# A minibinder for the major tail protein

The target was the major tail protein.

Target sequence: MAGEVIKISSTVGVDSLVYAKLLKDDATGVDYSAVKEMEGAVKIKTSKKVASEIMWSDNKKSEIAESDGEVEVEIELRSISLSTKADIEGYPEVKDGVLDERREGEKPYLAIGWRFLKANGKYRYVWLLKGKLSQEEEEGETKKDKPNFQTTKLKGSFIERDYDDRPKFTADADEPTFTKAVGDNWFKKVYEKPVVQPPAGK

Starting binder sequence: HSLRDYLSDDAFQALKVEFAKALYPMTAREVTAMQMLLRMAREEGWINAEMFRDYSEIAAQAKELAEKREAAHHHQ

Predicted complex (target, then binder):
Amino acid sequence: MAGEVIKISSTVGVDSLVYAKLLKDDATGVDYSAVKEMEGAVKIKTSKKVASEIMWSDNKKSEIAESDGEVEVEIELRSISLSTKADIEGYPEVKDGVLDERREGEKPYLAIGWRFLKANGKYRYVWLLKGKLSQEEEEGETKKDKPNFQTTKLKGSFIERDYDDRPKFTADADEPTFTKAVGDNWFKKVYEKPVVQPPAGK
Amino acid sequence: HSLRDYLSDDAFQALKVEFAKALYPMTAREVTAMQMLLRMAREEGWINAEMFRDYSEIAAQAKELAEKREAAHHHQ
Repeated sequence: MAGEVIKISSTVGVDSLVYAKLLKDDATGVDYSAVKEMEGAVKIKTSKKVASEIMWSDNKKSEIAESDGEVEVEIELRSISLSTKADIEGYPEVKDGVLDERREGEKPYLAIGWRFLKANGKYRYVWLLKGKLSQEEEEGETKKDKPNFQTTKLKGSFIERDYDDRPKFTADADEPTFTKAVGDNWFKKVYEKPVVQPPAGK
Repeated sequence: HSLRDYLSDDAFQALKVEFAKALYPMTAREVTAMQMLLRMAREEGWINAEMFRDYSEIAAQAKELAEKREAAHHHQ
């Protein structure tokens, strides 16, 4: 039967997690808002499907695994600010400390970026380029015998951009070609590959 | 020392893929035996809480798939 897959997950602690709204994604290019910090983020869990050649015979190959590129995420926050909630849900900007929970369009696509400390003491940096986040409902959890602290969880799915079919960028301080500038600038804007132009004197 | 201490992050991810490959074709009974082995390894300290959590998630998925396949064969 189609659709038999196993998801592999990774959970890392983060000291900083950022996001930006995807403002344009079509054949002509991409555009993002300014990057904002998602205050209070403590962990991110990412999950993806195992590749189809592991799971399928050749006649029922890989439609799900190869075409997907989908990464599921779960972000744990100590709490969520009204500003962050407005941004992820597409609500109006917070005014006078009041969040107007009336969306006037579609929920926006976001990019999310983070870094984490690897077991060897070096950082790995990630951008997921296009996805949506939703706050997980909390009330069902308060019915259990839990400690008096609470966290907020955001869940979402991240996919490839229409522009170039890219799902993410990863940088790693262990790579021989990694530069300090890449790490220092990672959170200043959503990463894009440098553009190489032909010499102007054609 | 647990096994996790000897693995890079990339090696740990690669082993999870290999674990999924190994469990995918197993019967529900065989996956249950693997779940028992994971519990024993955790209790003995051979794997840490992170490894136990991630491998148990894989095993639970593999068991659910095996149960569905076995139920489907019962019906023709």

Every structure and outcome here was computed by a predictive model, and none was measured in a laboratory.

## Helix 3 and the target's Ser9 and Lys45

Were the binder to take on E57R, the predicted result would be a large loss of binding. Glu57, on the binder's helix 3, had formed a salt bridge with the target's Lys45 and a hydrogen bond to its Ser9. With arginine there, the model could not place the binder reliably, plausibly because a positive charge now faced the lysine. The starting sequence remained the working design.

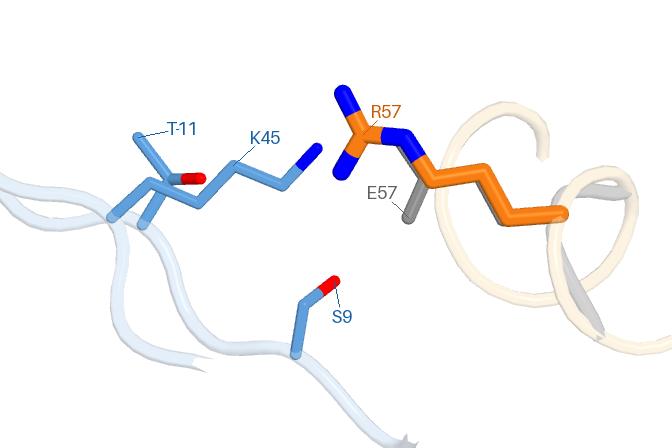
E57R laid onto the earlier pose near the target's Ser9, Thr11 and Lys45, with the old side chain gray, the new one orange and target residues blue. Each close-up shows one of several predicted models, with close polar atoms joined by dashes; the text follows the consensus of the predictions, so the two can differ.

If R53K and D54S were made together, the binder was expected to bind worse. Arg53 and Asp54, on the same helix, had only grazed the target's Thr11 and Ser9, respectively, and neither new side chain kept a stable contact. The salt bridge from Glu57 to the target's Lys45 also disappeared, so the cost may have been indirect.

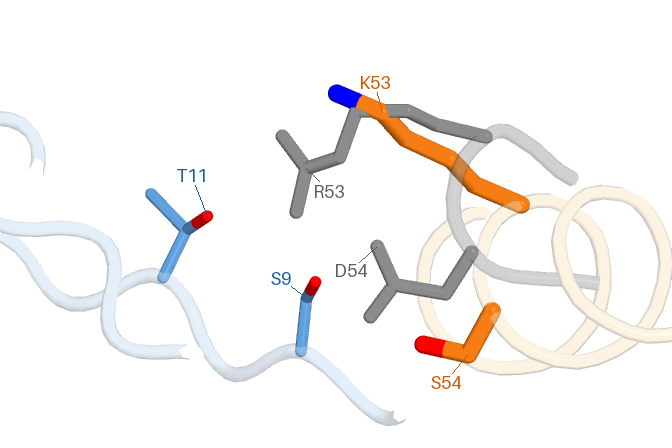
R53K and D54S beside the target's Ser9 and Thr11.

Once K21G, E57D and A62Y were made, the modelled interaction was severely undermined, and no dependable pose emerged. Lys21, on helix 1, had made no lasting target contact, while Ala62, on helix 3, had just brushed the target's Ile6. Glycine can destabilize a helix, aspartate has less reach toward the target's Lys45 than glutamate, and tyrosine needs far more room than alanine. Any of these could have contributed.

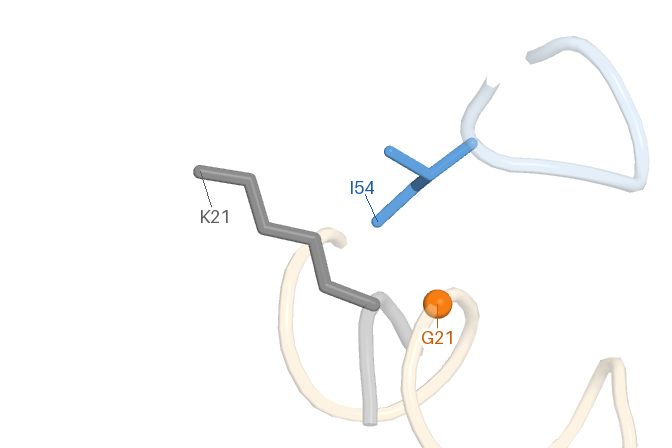
K21G shown with the target's Ile54.

## Position 24 and the strands facing it

With Y24N and E57R, the binder likely ranked far below the working design. Tyr24, on helix 1, had hydrogen-bonded to the target's Glu4 and rested against its Ile6 and Met55. The new design had no trustworthy pose, but E57R alone had already had that effect, so little could be learned about asparagine.

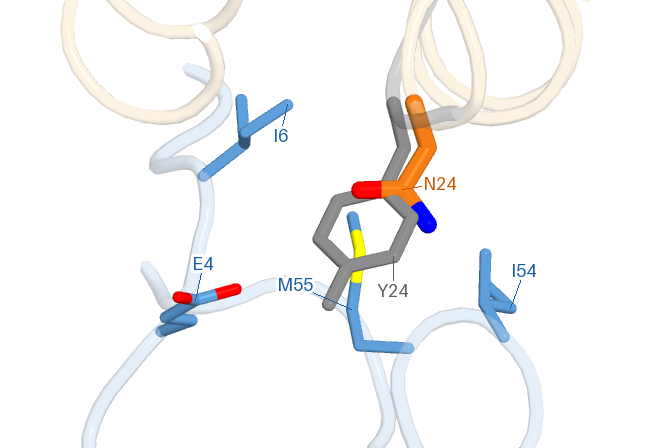
Y24N laid onto the earlier pose, with the target's Glu4, Ile6, Ile54 and Met55.

With Y24F, the binder was predicted to hold the target more firmly. Removing the hydroxyl gave up the hydrogen bond to the target's Glu4, and the contact with Met55 went too. The ring now nestled against the target's Glu4, Val5, Ile6, Val50, Ala51, Ser52 and Ile64. This largely nonpolar patch of strands apparently suited a ring with no polar tip to satisfy. This became the working design.

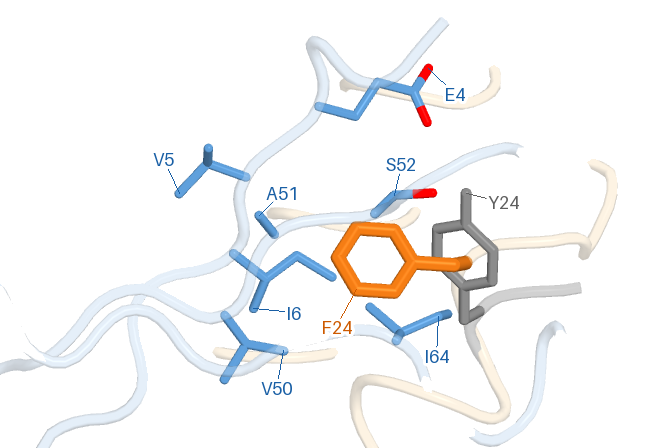
Y24F among the target's Glu4, Val5, Ile6, Val50, Ala51, Ser52 and Ile64.

## Helix 3 beside the target's Ile6 and Lys7

Were the binder to take on Q61E, the computed result would be a loss of binding. Glutamate, like the binder's original Gln61, lay against the target's Ile6 and Lys7 and hydrogen-bonded to the Lys7 backbone, so the contacts did not explain the difference. Perhaps a charge was harder to shelter from water than a neutral amide.

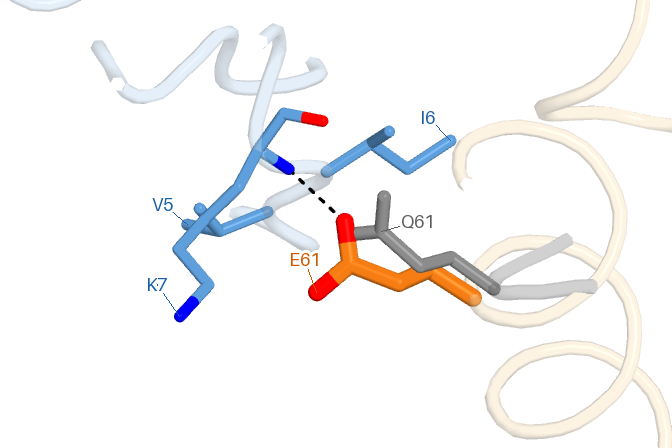
Q61E beside the target's Val5, Ile6 and Lys7.

If A62E was made, the binder was predicted to bind much worse. Its Ala62 had sat at the very edge of contact with the target's Ile6, and with glutamate the binder found no convincing placement. A longer, charged side chain probably fitted poorly beside that nonpolar residue, which suggested that the position had little spare room.

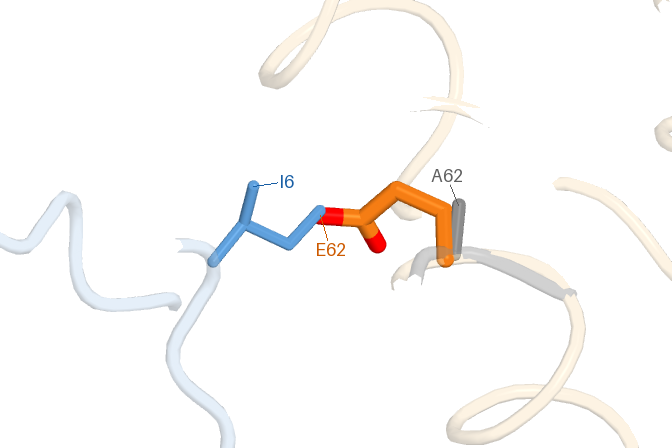
A62E laid onto the earlier pose next to the target's Ile6.

## Helix 1 and the surface around the target's Val50 and Ile64

Once K21W was made, the predicted interaction was greatly weakened. In the working design, the binder's Lys21 had come to lean on the target's Ile64. Tryptophan left the pose unresolved. Lysine can lend its slender hydrocarbon stem to a nonpolar neighbour, whereas a rigid double ring may have been too bulky here.

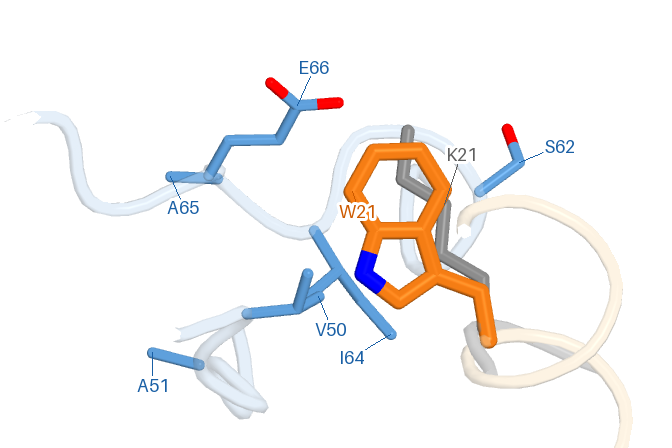
K21W laid onto the earlier pose near the target's Val50, Ala51, Ser62, Ile64, Ala65 and Glu66.

With F24M, E57M and A62E, the binder was expected to rank far below the working design. These replacements removed the ring lying between the target's Ile6 and Val50 and the charge paired with its Lys45, and no reliable pose remained. Since A62E had been very damaging by itself, neither methionine could be judged.

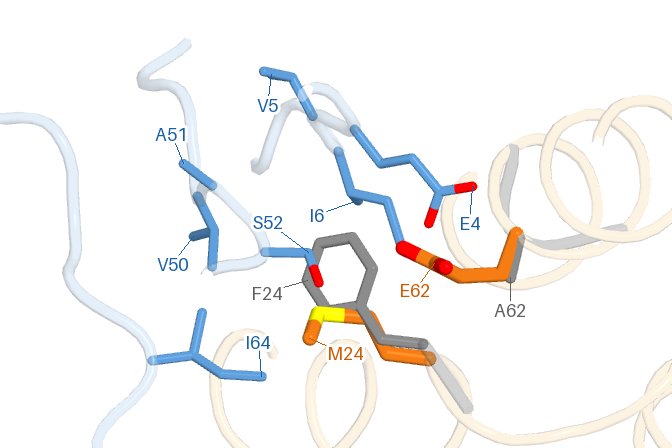
F24M and A62E laid onto the earlier pose, with the target's Glu4, Val5, Ile6, Val50, Ala51, Ser52 and Ile64.

With V17F and Q61W, the modelled binder held the target far less firmly. Val17, on helix 1, had touched the target's Val50, and Gln61 had bonded to the backbone of its Lys7. The model could not settle on a complex afterwards. Adding large rings to both helices may have crowded the interface, though their effects could not be separated.

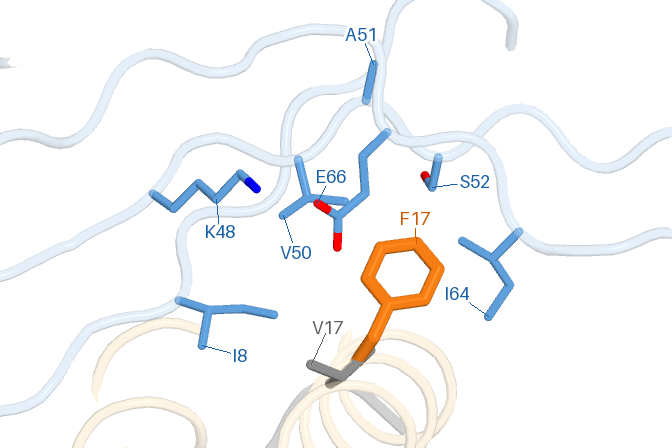
V17F near the target's Ile8, Lys48, Val50, Ala51, Ser52, Ile64 and Glu66.

Were the binder to take on K21L and F24D, the predicted result would be a steep loss of binding. Both binder positions had touched the target's Ile64, and the new design lacked a credible pose. Aspartate was the likelier culprit, since it put a short, charged side chain where the ring had covered nonpolar surface, but leucine was not tested alone.

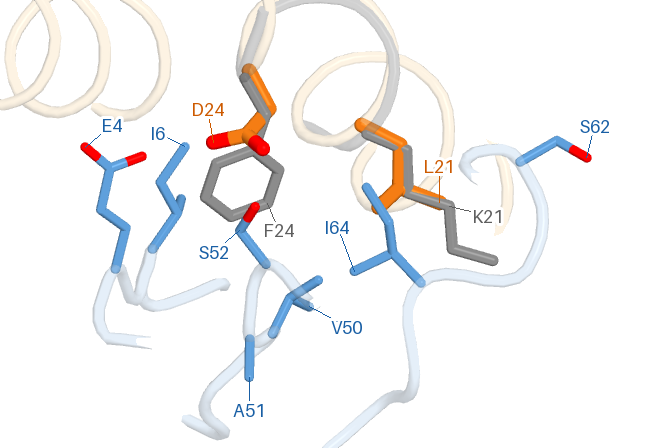
F24D and K21L laid onto the earlier pose, with the target's Glu4, Ile6, Val50, Ala51, Ser52, Ser62 and Ile64.

## The target's Ile8 and the flank at Lys118

If D9E and I58M were made, the binder was predicted to bind better. Asp9, early in helix 1, had touched the target's Lys118 and hydrogen-bonded to the backbone of its Ala119. The longer glutamate gave up that bond but lay along the target's Phe116, Lys118 and Arg124, a region whose positive charges should suit an acid.

On helix 3, Met58 kept isoleucine's contacts with the target's Ile6 and Ile8. The binder's Val17 and Ala20 gained contact with Ile8, while its Ala20 and Leu65 lost touch with Ile6, suggesting a small shift in seating. Neither replacement could take sole credit, and both were carried into the new working design.

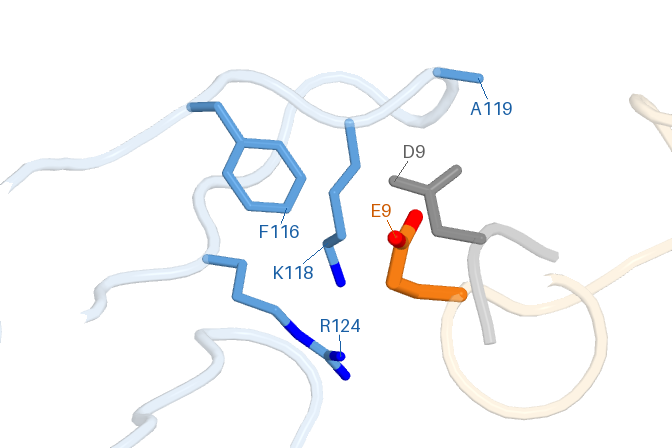
D9E beside the target's Phe116, Lys118, Ala119 and Arg124.

Once V17M was made, the predicted interaction stayed about as strong as in the working design. The binder's Val17 had touched the target's Ile8, and methionine kept that contact while reaching on to Val50 and Glu66. The extra reach brought no clear benefit, perhaps because confining a flexible side chain has its own cost. The replacement was not adopted at this point.

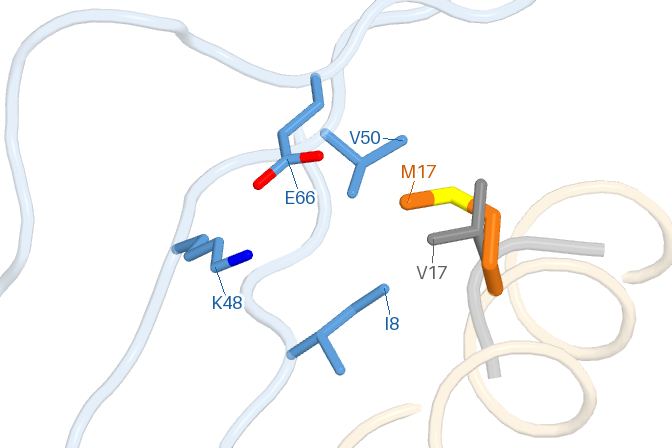
V17M with the target's Ile8, Lys48, Val50 and Glu66.

## Around the target's Glu4

With F24I and L65F, the binder likely ranked far below the working design. Isoleucine at 24 reached the target's Ile6, Ser52 and Ile54 but lost the ring's contacts with Glu4, Val5, Val50, Ala51 and Ile64. On helix 3, Leu65 had touched the target's Glu4, and phenylalanine added Val5 and Ile6. The binder's Glu57 also lost its salt bridge to Lys45. The new ring apparently could not offset these losses, and may have helped cause them.

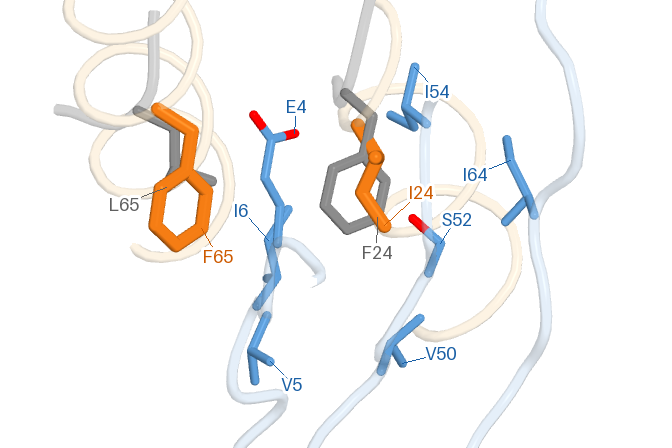
F24I and L65F among the target's Glu4, Val5, Ile6, Val50, Ser52, Ile54 and Ile64.

With F24Y and R69H, the binder was computed to hold the target less firmly. Tyrosine hydrogen-bonded to the backbone of the target's Ile6 and Val50 but no longer touched Glu4, Val5 or Ala51. Arg69, on helix 3, had formed a salt bridge with the target's Glu4, whereas histidine rested on Trp56 and the binder's Lys68 took over the bridge.

The binder's Ala20 and Leu65 picked up the target's Val50 and Val5, respectively, but its Lys16, Val17 and Ala20 all left Ile8. The result agreed with the earlier preference for phenylalanine, although histidine may have shared the blame.

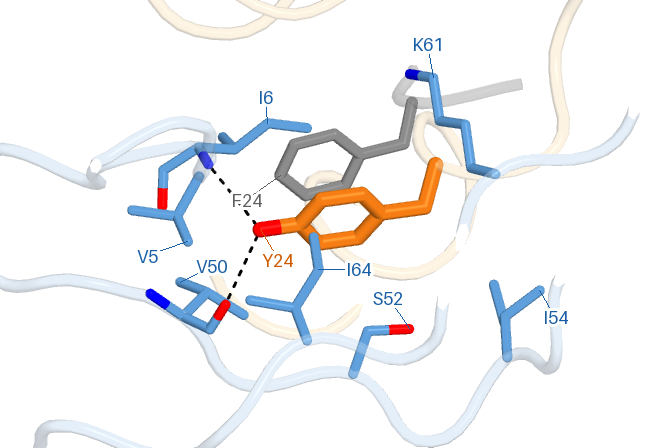
F24Y near the target's Val5, Ile6, Val50, Ser52, Ile54, Lys61 and Ile64.

## Along the target's strand from Ile6 to Ser10

Were the binder to take on A20G, E57M and Q61E, the expected result would be a large loss of binding. Glycine removed the methyl group that touched the target's Ile8, methionine could not pair with its Lys45, and Q61E had already been unfavorable alone. No well-defined pose survived, possibly because several costs added up.

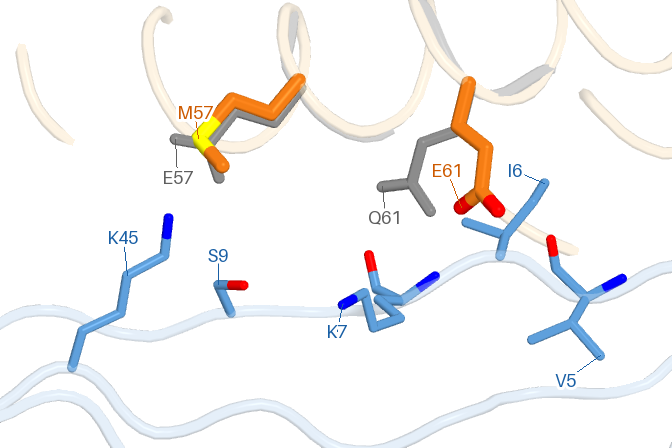
Q61E and E57M laid onto the earlier pose, with the target's Val5, Ile6, Lys7, Ser9 and Lys45.

If Q13S, V17M and Y55F were made, the binder was predicted to bind better. Gln13, on helix 1, had hydrogen-bonded to the target's Ser10, and serine made no persistent contact. Met17 again spanned the target's Ile8, Val50 and Glu66. Position 55, on helix 3, had no regular contact with the target as either tyrosine or phenylalanine.

Because V17M alone had changed little, the gain presumably involved Q13S, Y55F or the combination, but the contacts did not reveal how. All three replacements were kept.

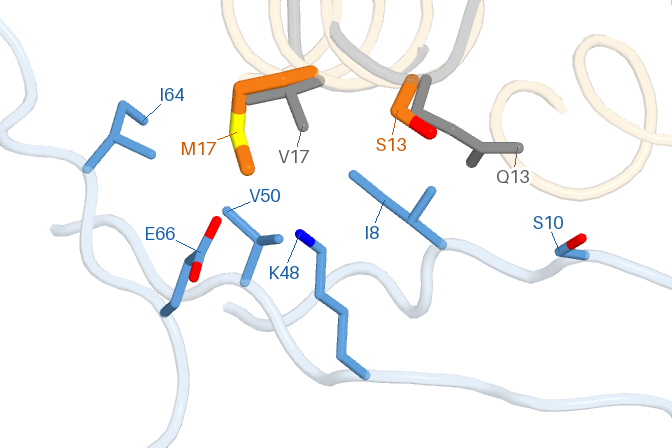
V17M and Q13S with the target's Ile8, Ser10, Lys48, Val50, Ile64 and Glu66.

## The interface as a whole

That last design was the best overall. It carried D9E, Q13S, V17M, Y24F, Y55F and I58M, had a confidently modelled interface, and was predicted to bind far better than the starting binder.

Final binder sequence: HSLRDYLSEDAFSALKMEFAKALFPMTAREVTAMQMLLRMAREEGWINAEMFRDFSEMAAQAKELAEKREAAHHHQ

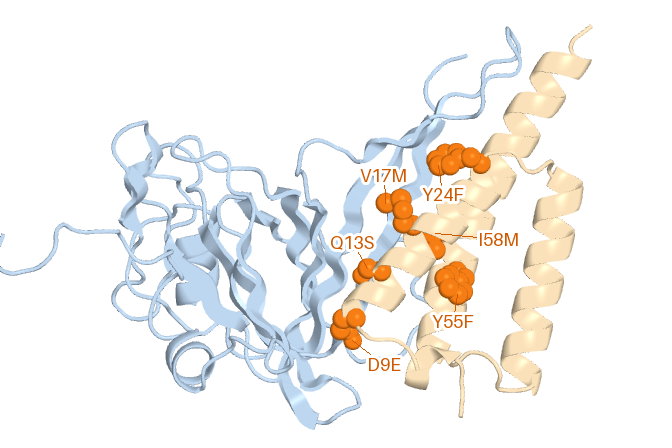
The final complex, with the target pale blue, the binder pale orange and the side chains that differ from the start shown as orange spheres.

The predictions favored helices 1 and 3 covering the target's nonpolar strand surface around Ile6, Ile8, Val50 and Ile64. The clearest gain from a single replacement was phenylalanine at binder position 24. Around it, the best design used methionine at 58, alanine at 20, and the stems of Lys16 and Lys21. At 17, valine and methionine did about equally well in direct comparison.

Polar contacts framed this patch. The predictions favored glutamate at binder position 57, facing the target's Lys45, and neutral glutamine at 61, bonded to the backbone of its Lys7. The best design also set Leu65 and Arg69 against the target's Glu4, Glu9 along its Phe116, Lys118 and Arg124, and Asp10 in a salt bridge with Arg124, despite the like charge of the target's Glu175 nearby. The value of those contacts was not isolated.

The predictions argued against a positive charge at binder position 57, a negative charge at 61 or 62, and tryptophan at 21. Every design that gave up Phe24 also fared worse, though always alongside other replacements. Extra bulk or hydrogen bonds offered no assured gain, and the favored designs kept both the ring on the nonpolar patch and the salt bridge to the target's Lys45.